The target is a Corynebacterium protein annotated as containing a glycogen debranching enzyme N-terminal domain, and the sequence used here may be just one domain of it.

Target sequence: MIWRDNLLIREDDDPPAEGGARLAAVEDGTLRFGATPLRFTSGNPADLRAEGAHGEQFAVRKTSFTVARYAADCNGAAYELNRTGLRPRREIVDAQGNIVALTVARANGDLAVTVPREITLDIVFMTWCLTLIDAPVRRTRY

The site is mostly loops, including the target's Thr63 to Val67, Leu86 to Pro88 and a stretch near the C-terminus, with strands supplying Arg69, Arg83, Ala105 and Arg106. The binder is a 69-residue minibinder with two helices.

Starting binder: PSRRELIEMLRRFFDEFREFLRDFREFLDYLEDNPNFYDEEDYFTLRQFIEEFIDFFREFREILRELFQ

Predicted complex (target, then binder):
């Protein structure tokens, strides 16, 4: 699946009509995955934060001097988002050491996302944050 | 931060910088080994390494500023 612009889309053999394979979207500072909204409360690429409809707290925070390592807390669930290899690639690992997603930033601005198991709200949130962190054209500095 | 905390911060900084330089050198080796294949993704990756290299200098300057105030 791919983050392209503000949409998380599933790749198909035959491309559907525009927006047909949409899994998630971010509009007006709100991420929607199905019926579930997360409202961003910080757009700081070093400390991205969002809040769910019932006050659930989601965060992605930089844990290295540069962009090599990040940590996430998704309503109490902990993850690490660490760069691997020589390309702009990351593994997202849960507290048990399981890889829950792989990401590759592309020169065209897409973020390719591979999910070995089931896609979750946590994964959708973290991978959107990675579009802001690993963007090819601009990087906000602090 | 205490002087000891700043020295430990410098140590962590150089550990991260050393790891970064290893990766950057490995990518430059890849480019040297593949001189006839140079595409948009290679340019993007190189730009990311250069930007991060600059970021390390910015971080180093901040640590020194705190150490010598």
């Amino acid at each position: 699946m791919i983050w392209r612009d503000n949409l998380l889309i599933r790749e198909d053999d035959d491309p559907p009509a525009e927006g047909g394979a949409r899994l998630a979207a971010v509009e007006d500072g709100t991420l929607r995955f199905g019926a579930t909204p997360l409202r961003f409360t910080s757009g700081n690429p070093a400390d991205l934060r969002a809040e769910g409809a019932h006050g659930e707290q989601f965060a992605v925070r930089k844990t290295s001097f540069t962009v090599a390592r990040y940590a996430a807390d998704c309503n109490g669930a902990a993850y690490e988002l660490n760069r691997t290899g020589l390309r702009p690639r990351r593994e997202i690992v849960d507290a048990q050491g399981n890889i829950v997603a792989l990401t590759v930033a592309r020169a065209n601005g897409d973020l390719a996302v591979t999910v070995p198991r089931e896609i979750t709200l946590d994964i959708v949130f973290m991978t959107w944050c990675l579009t802001l962190i690993d963007a090819p054209v601009r990087r906000t500095r602090y | 931060p205490s002087r000891r905390e700043l020295i430990e911060m410098l140590r962590r900084f150089f550990d991260e910088f050393r790891e970064f330089l290893r990766d950057f050198r490995e990518f430059l080796d890849y480019l040297e080994d593949n001189p006839n294949f140079y595409d948009e993704e290679d340019y993007f990756t190189l730009r990311q390494f250069i930007e991060e290299f600059i970021d390390f200098f910015r971080e180093f300057r901040e640590i020194l500023r705190e150490l010598f105030q």

All structures and outcomes here come from computer predictions, and none are measured. Each mutant carries swaps in the binder and is compared with the parent, the best design so far.

Problem: What does Phe27Arg/Glu41Asp/Asp55Asn/Ile63Val do to the starting binder?

Solution: Predicted binding is much weaker, and the mutant cannot be placed reliably. In the parent, Glu41 hydrogen-bonds to the backbone of target Ala107, and Ile63 rests on target Phe65. Shortening them may loosen both ends of the interface, but no swap is isolated.

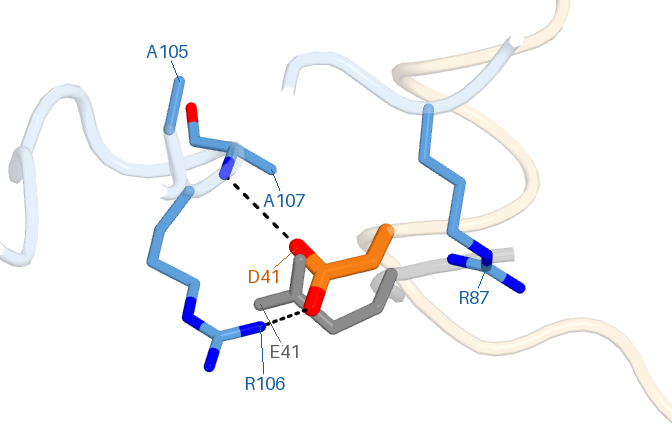
Glu41Asp near target Arg87, Arg106 and Ala107, with the old side chain gray, the new one orange and target residues blue. Throughout, dashed lines are the polar contacts of just the one model drawn; the text counts only contacts that most of the models share.

Problem: How does Gln48Leu/Phe49Asn/Glu51Asn/Glu59Leu fare?

Solution: It gives weaker predicted binding. Leu48 gains contact with target Pro88, and Asn49 hydrogen-bonds to the backbone of target Leu86, but the binder's Ile63 leaves target Phe65. Removing two acids may also be costly beside so many target arginines.

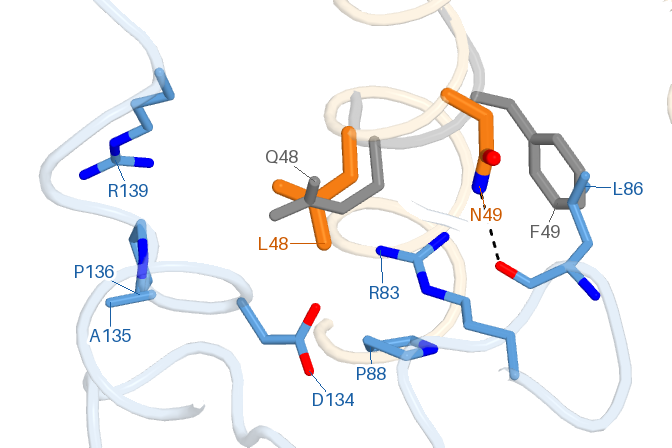
Gln48Leu and Phe49Asn near target Arg83, Leu86 and Pro88.

Problem: What follows from Glu19Lys/Phe44Met/Gln48Glu/Phe56Tyr?

Solution: Predicted binding is far weaker, with no trustworthy pose. The parent's Phe44 lies against target Pro88, Ala105, Arg106, Ala107 and Pro136, a patch that flexible methionine may fill less well than a flat ring. Lys19 could also repel target Arg69.

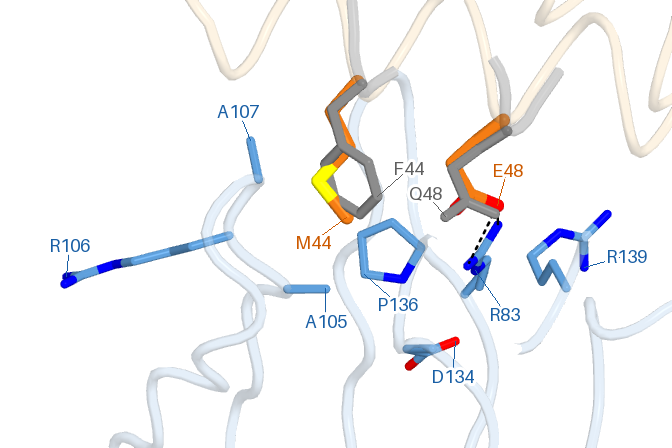
Phe44Met and Gln48Glu near target Arg106, Ala107 and Pro136.

Problem: What about Glu41Tyr/Thr45Trp/Ile54Tyr/Asp55Arg?

Solution: Again predicted binding is much weaker, and the model finds no dependable arrangement. Large rings replace Glu41 and Thr45, which sit against target Arg106 and Arg87 respectively. Crowding is a plausible cause, as is the added positive charge.

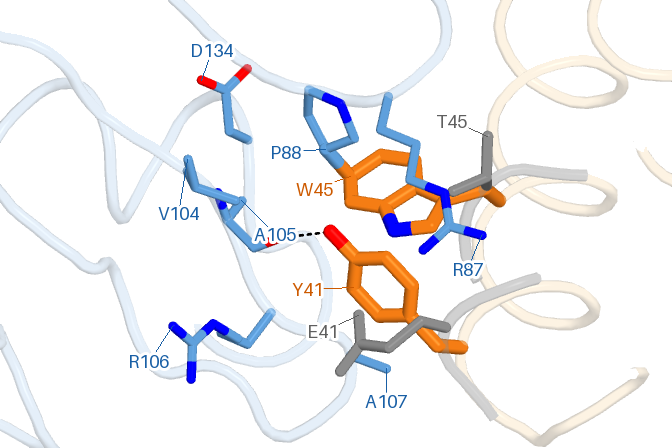
Thr45Trp and Glu41Tyr near target Arg87, Arg106 and Ala107.

Problem: How does Glu26Asp/Tyr30Arg compare with the parent?

Solution: Predicted binding is about the same. Neither original residue touches the target consistently. Arg30 now reaches target Leu86, and Glu52 takes over from Thr45 against target Arg87, to little net effect. The starting binder remains the parent.

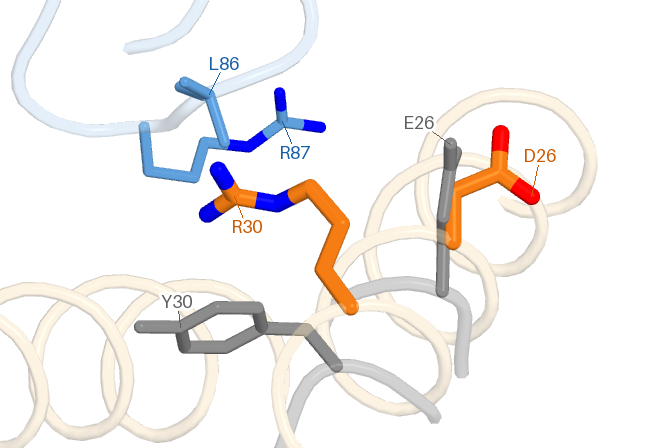
Tyr30Arg and Glu26Asp near target Leu86 and Arg87.

Problem: What happens with Glu52Asp/Glu59Asn?

Solution: Predicted binding is stronger, and this mutant becomes the parent. Asp52 gives up a hydrogen bond to target Thr66 but keeps the salt bridge to target Arg83 and adds one to target Arg138. That arginine also engages the binder's Gln48, Glu51 and Asp55, while Asn59 hydrogen-bonds to the backbone of target Phe65. The shorter acid may make room for Arg138, though either swap could be responsible.

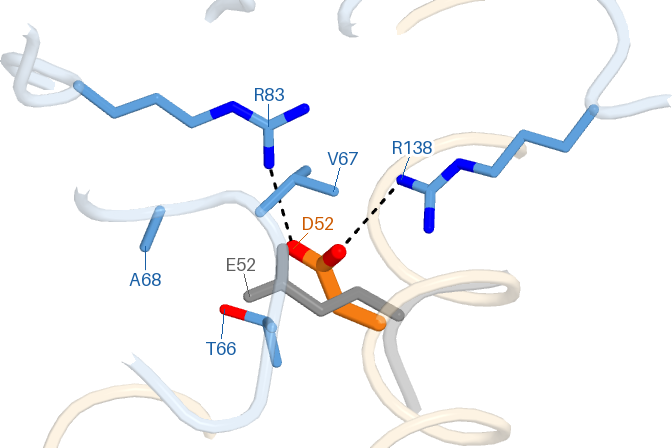
Glu52Asp near target Thr66, Arg83 and Arg138.

Problem: Where does Glu41Asp/Phe49Tyr lead?

Solution: It leads to weaker predicted binding. Asp41 only grazes the target and loses Glu41's hydrogen bonds to Arg87 and Ala107, suggesting that reach matters as well as charge. Tyr49 trades packing against target Leu86 for a bond to its backbone, and Thr45 loses its hydrogen bond to target Arg87.

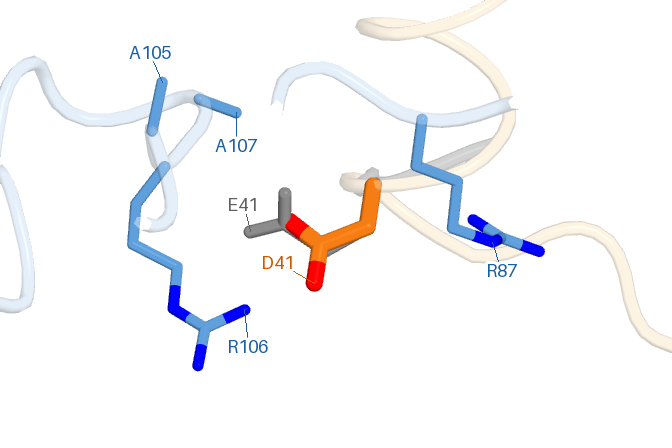
Glu41Asp near target Arg87, Arg106 and Ala107.

Problem: What is the effect of Glu16Asn/Glu26Ala/Arg47Tyr/Arg58Met?

Solution: The mutant is predicted to bind much more weakly. Glu16 forms a salt bridge with target Arg69 and a hydrogen bond to the backbone of target Phe65. Shorter, neutral Asn16 keeps neither, a likely contributor. Ala26 also largely lets go of target Leu86.

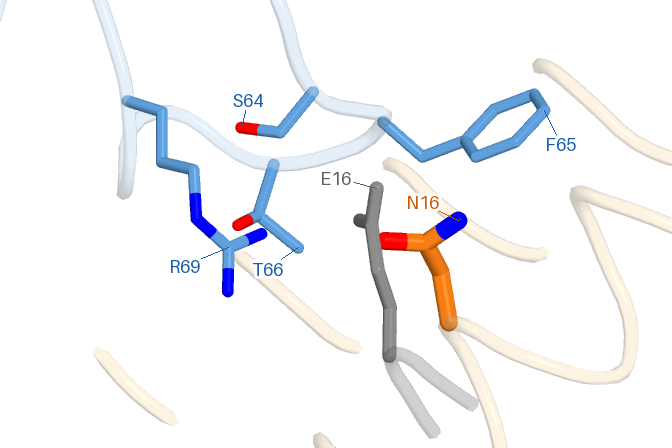
Glu16Asn near target Ser64, Phe65, Thr66 and Arg69.

Problem: How does Phe49Tyr/Glu51Leu turn out?

Solution: Predicted binding is weaker. Leucine cannot reproduce Glu51's salt bridge to target Arg141, and Asp55 loses its bridge to target Arg138. Tyr49 again bonds to the backbone of target Leu86 while the Thr45 hydrogen bond disappears, so both swaps are suspects.

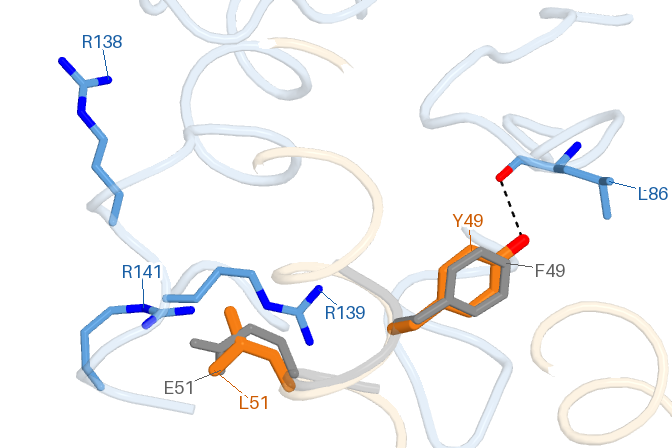
Glu51Leu and Phe49Tyr near target Leu86, Arg138 and Arg141.

Problem: What comes of Met9Leu/Phe13Val/Tyr38Leu/Phe56Leu?

Solution: Much weaker binding is predicted, and the placement is uncertain. The parent's Met9, Phe13 and Phe56 all touch target Phe65, so changing them together may disturb its hydrophobic seat. Tyr38, in the binder's loop, has no lasting target contact but could matter to the fold.

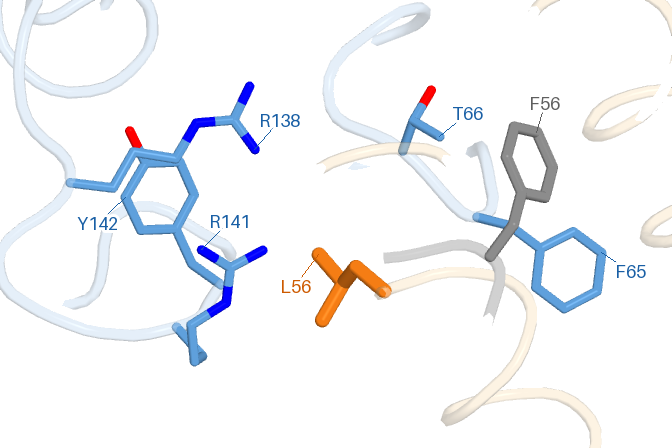
Phe56Leu, with the mutant overlaid on the parent's pose, near target Phe65 and Thr66.

Problem: What does Asp23Trp/Glu41Asp/Phe44Ala/Gln48Arg do?

Solution: Predicted binding becomes far weaker, and no credible pose emerges. Alanine removes the Phe44 ring from its broad patch, Glu41 is shortened, and a positive charge replaces Gln48, which hydrogen-bonds to target Arg138. Any of these could contribute.

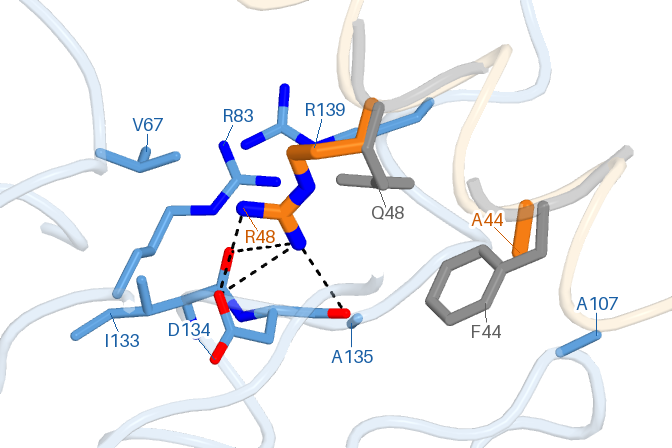
Gln48Arg and Phe44Ala near target Arg83, Ala107 and Asp134.

Problem: And Arg12Gln/Asp23Pro/Glu26Gly/Arg58Lys?

Solution: This mutant also has much weaker predicted binding. Pro23 and Gly26 keep little of the parent's contact with target Leu86, and both residue types tend to destabilize helices. A disturbed first helix might explain why Met9 leaves target Phe65, even as Gln12 settles against it.

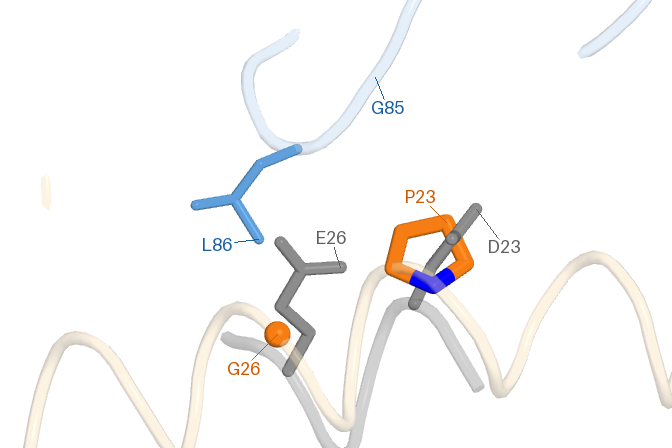
Asp23Pro and Glu26Gly near target Gly85 and Leu86.

Problem: How does the binder respond to Phe13Leu/Tyr30Gln?

Solution: Its predicted binding is weaker. Leu13 still touches target Phe65, and Gln30 gains a hydrogen bond to target Arg87 as Thr45 loses one. Glu19 acquires a salt bridge to target Arg69, but Asp52 loses its bridge to target Arg83. These trades offer no clear explanation.

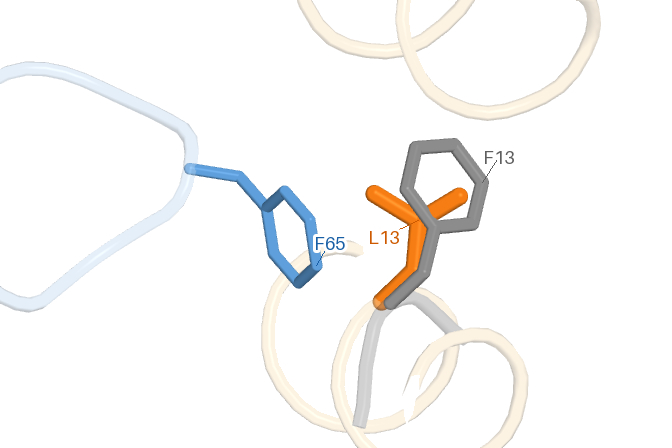
Phe13Leu beside target Phe65.

Problem: What results from Thr45Tyr/Asp55Gln?

Solution: The prediction is for far weaker binding. Tyr45 spreads across the target loop from Gly85 to Pro88, but neutral Gln55 loses Asp55's salt bridges to target Arg138 and Arg141. The added surface apparently cannot replace those charge pairs, and the bulky ring may itself shift the binder.

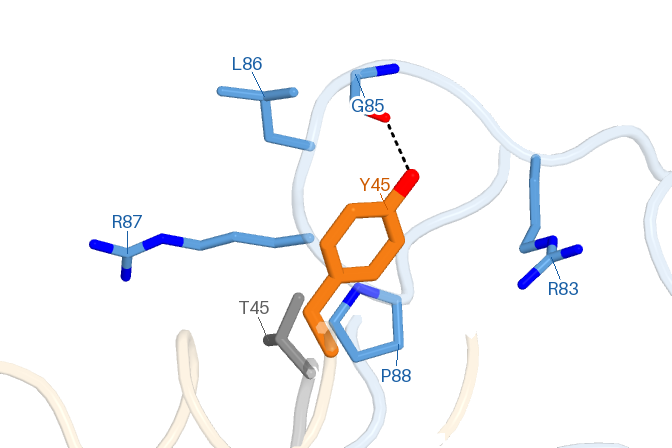
Thr45Tyr near target Gly85, Leu86, Arg87 and Pro88.

Problem: How does Phe13Val/Asp23Glu/Phe56Leu/Arg58Ile fare?

Solution: Predicted binding is stronger, making this the new parent. Val13 retains contact with target Phe65 and Leu56 with target Thr66, while Glu23 leaves target Leu86. Glu16 adds a hydrogen bond to the backbone of target Thr66, and Glu19 pairs with target Arg69.

Ile58 removes a positive charge beside target Arg141, which may help, although Arg58Met does so too in a mutant with much weaker predicted binding. Likewise, Val13 and Leu56 appear earlier alongside Met9Leu/Tyr38Leu with the opposite outcome, so the accompanying swaps matter.

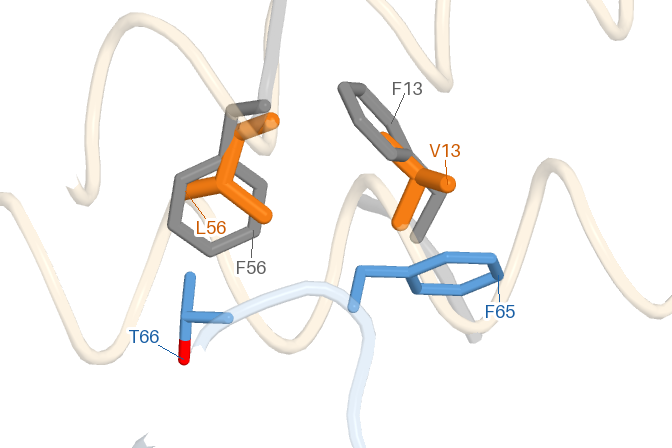
Phe56Leu and Phe13Val near target Phe65 and Thr66.

Problem: What does Arg12Gln/Tyr38Pro do?

Solution: Predicted binding is essentially unchanged, and the parent stays. Gln12 lies against target Phe65 as Arg12 does, and loop position 38 has no regular target contact with either side chain.

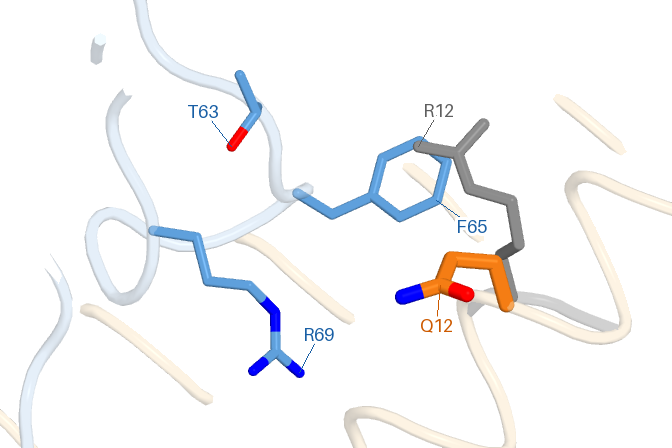
Arg12Gln near target Thr63, Phe65 and Arg69.

The best design overall combines Glu52Asp/Glu59Asn with Phe13Val/Asp23Glu/Phe56Leu/Arg58Ile. Its interface is modelled with confidence, and its predicted binding is much stronger than the starting binder's.

Final binder: PSRRELIEMLRRVFDEFREFLREFREFLDYLEDNPNFYDEEDYFTLRQFIEDFIDLFINFREILRELFQ

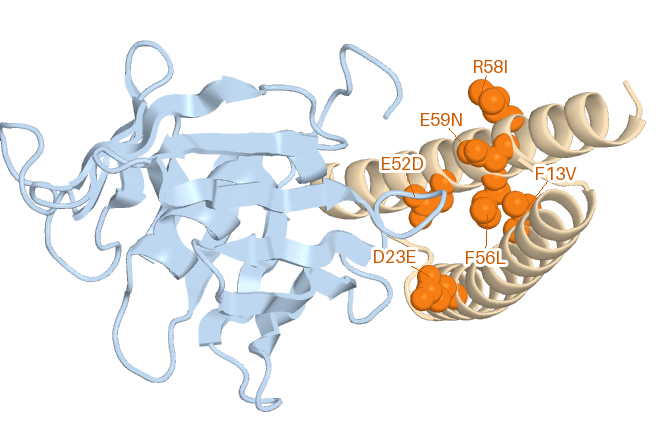
The final complex, with the target pale blue, the binder pale orange and side chains that differ from the start as orange spheres.

For this target, the predictions favor acids facing its arginines: binder Glu16 and Glu19 for Arg69, Asp52 for Arg83 and Arg138, and Glu51 and Asp55 for Arg138 and Arg141. Length seems to matter too, with long Glu41 reaching the backbone of target Ala107 and short Asp52 fitting between arginines.

They also favor two hydrophobic anchors. Binder Phe44 supplies a ring for the patch formed by target Pro88, Ala107 and Pro136. Binder Met9, Val13 and Ile63, joined by Asn59, surround target Phe65, while Leu56 covers target Thr66. Aromatic rings are not required at binder positions 13 and 56.

Since the swaps come in groups, the cautions are inferences. The predictions argue against neutralizing or reversing the interface acids, shortening Glu41, replacing Phe44, putting large rings at binder position 45 or polar groups at 49, and placing proline or glycine within the first helix. Extra contacts around target Leu86 bring no evident predicted gain.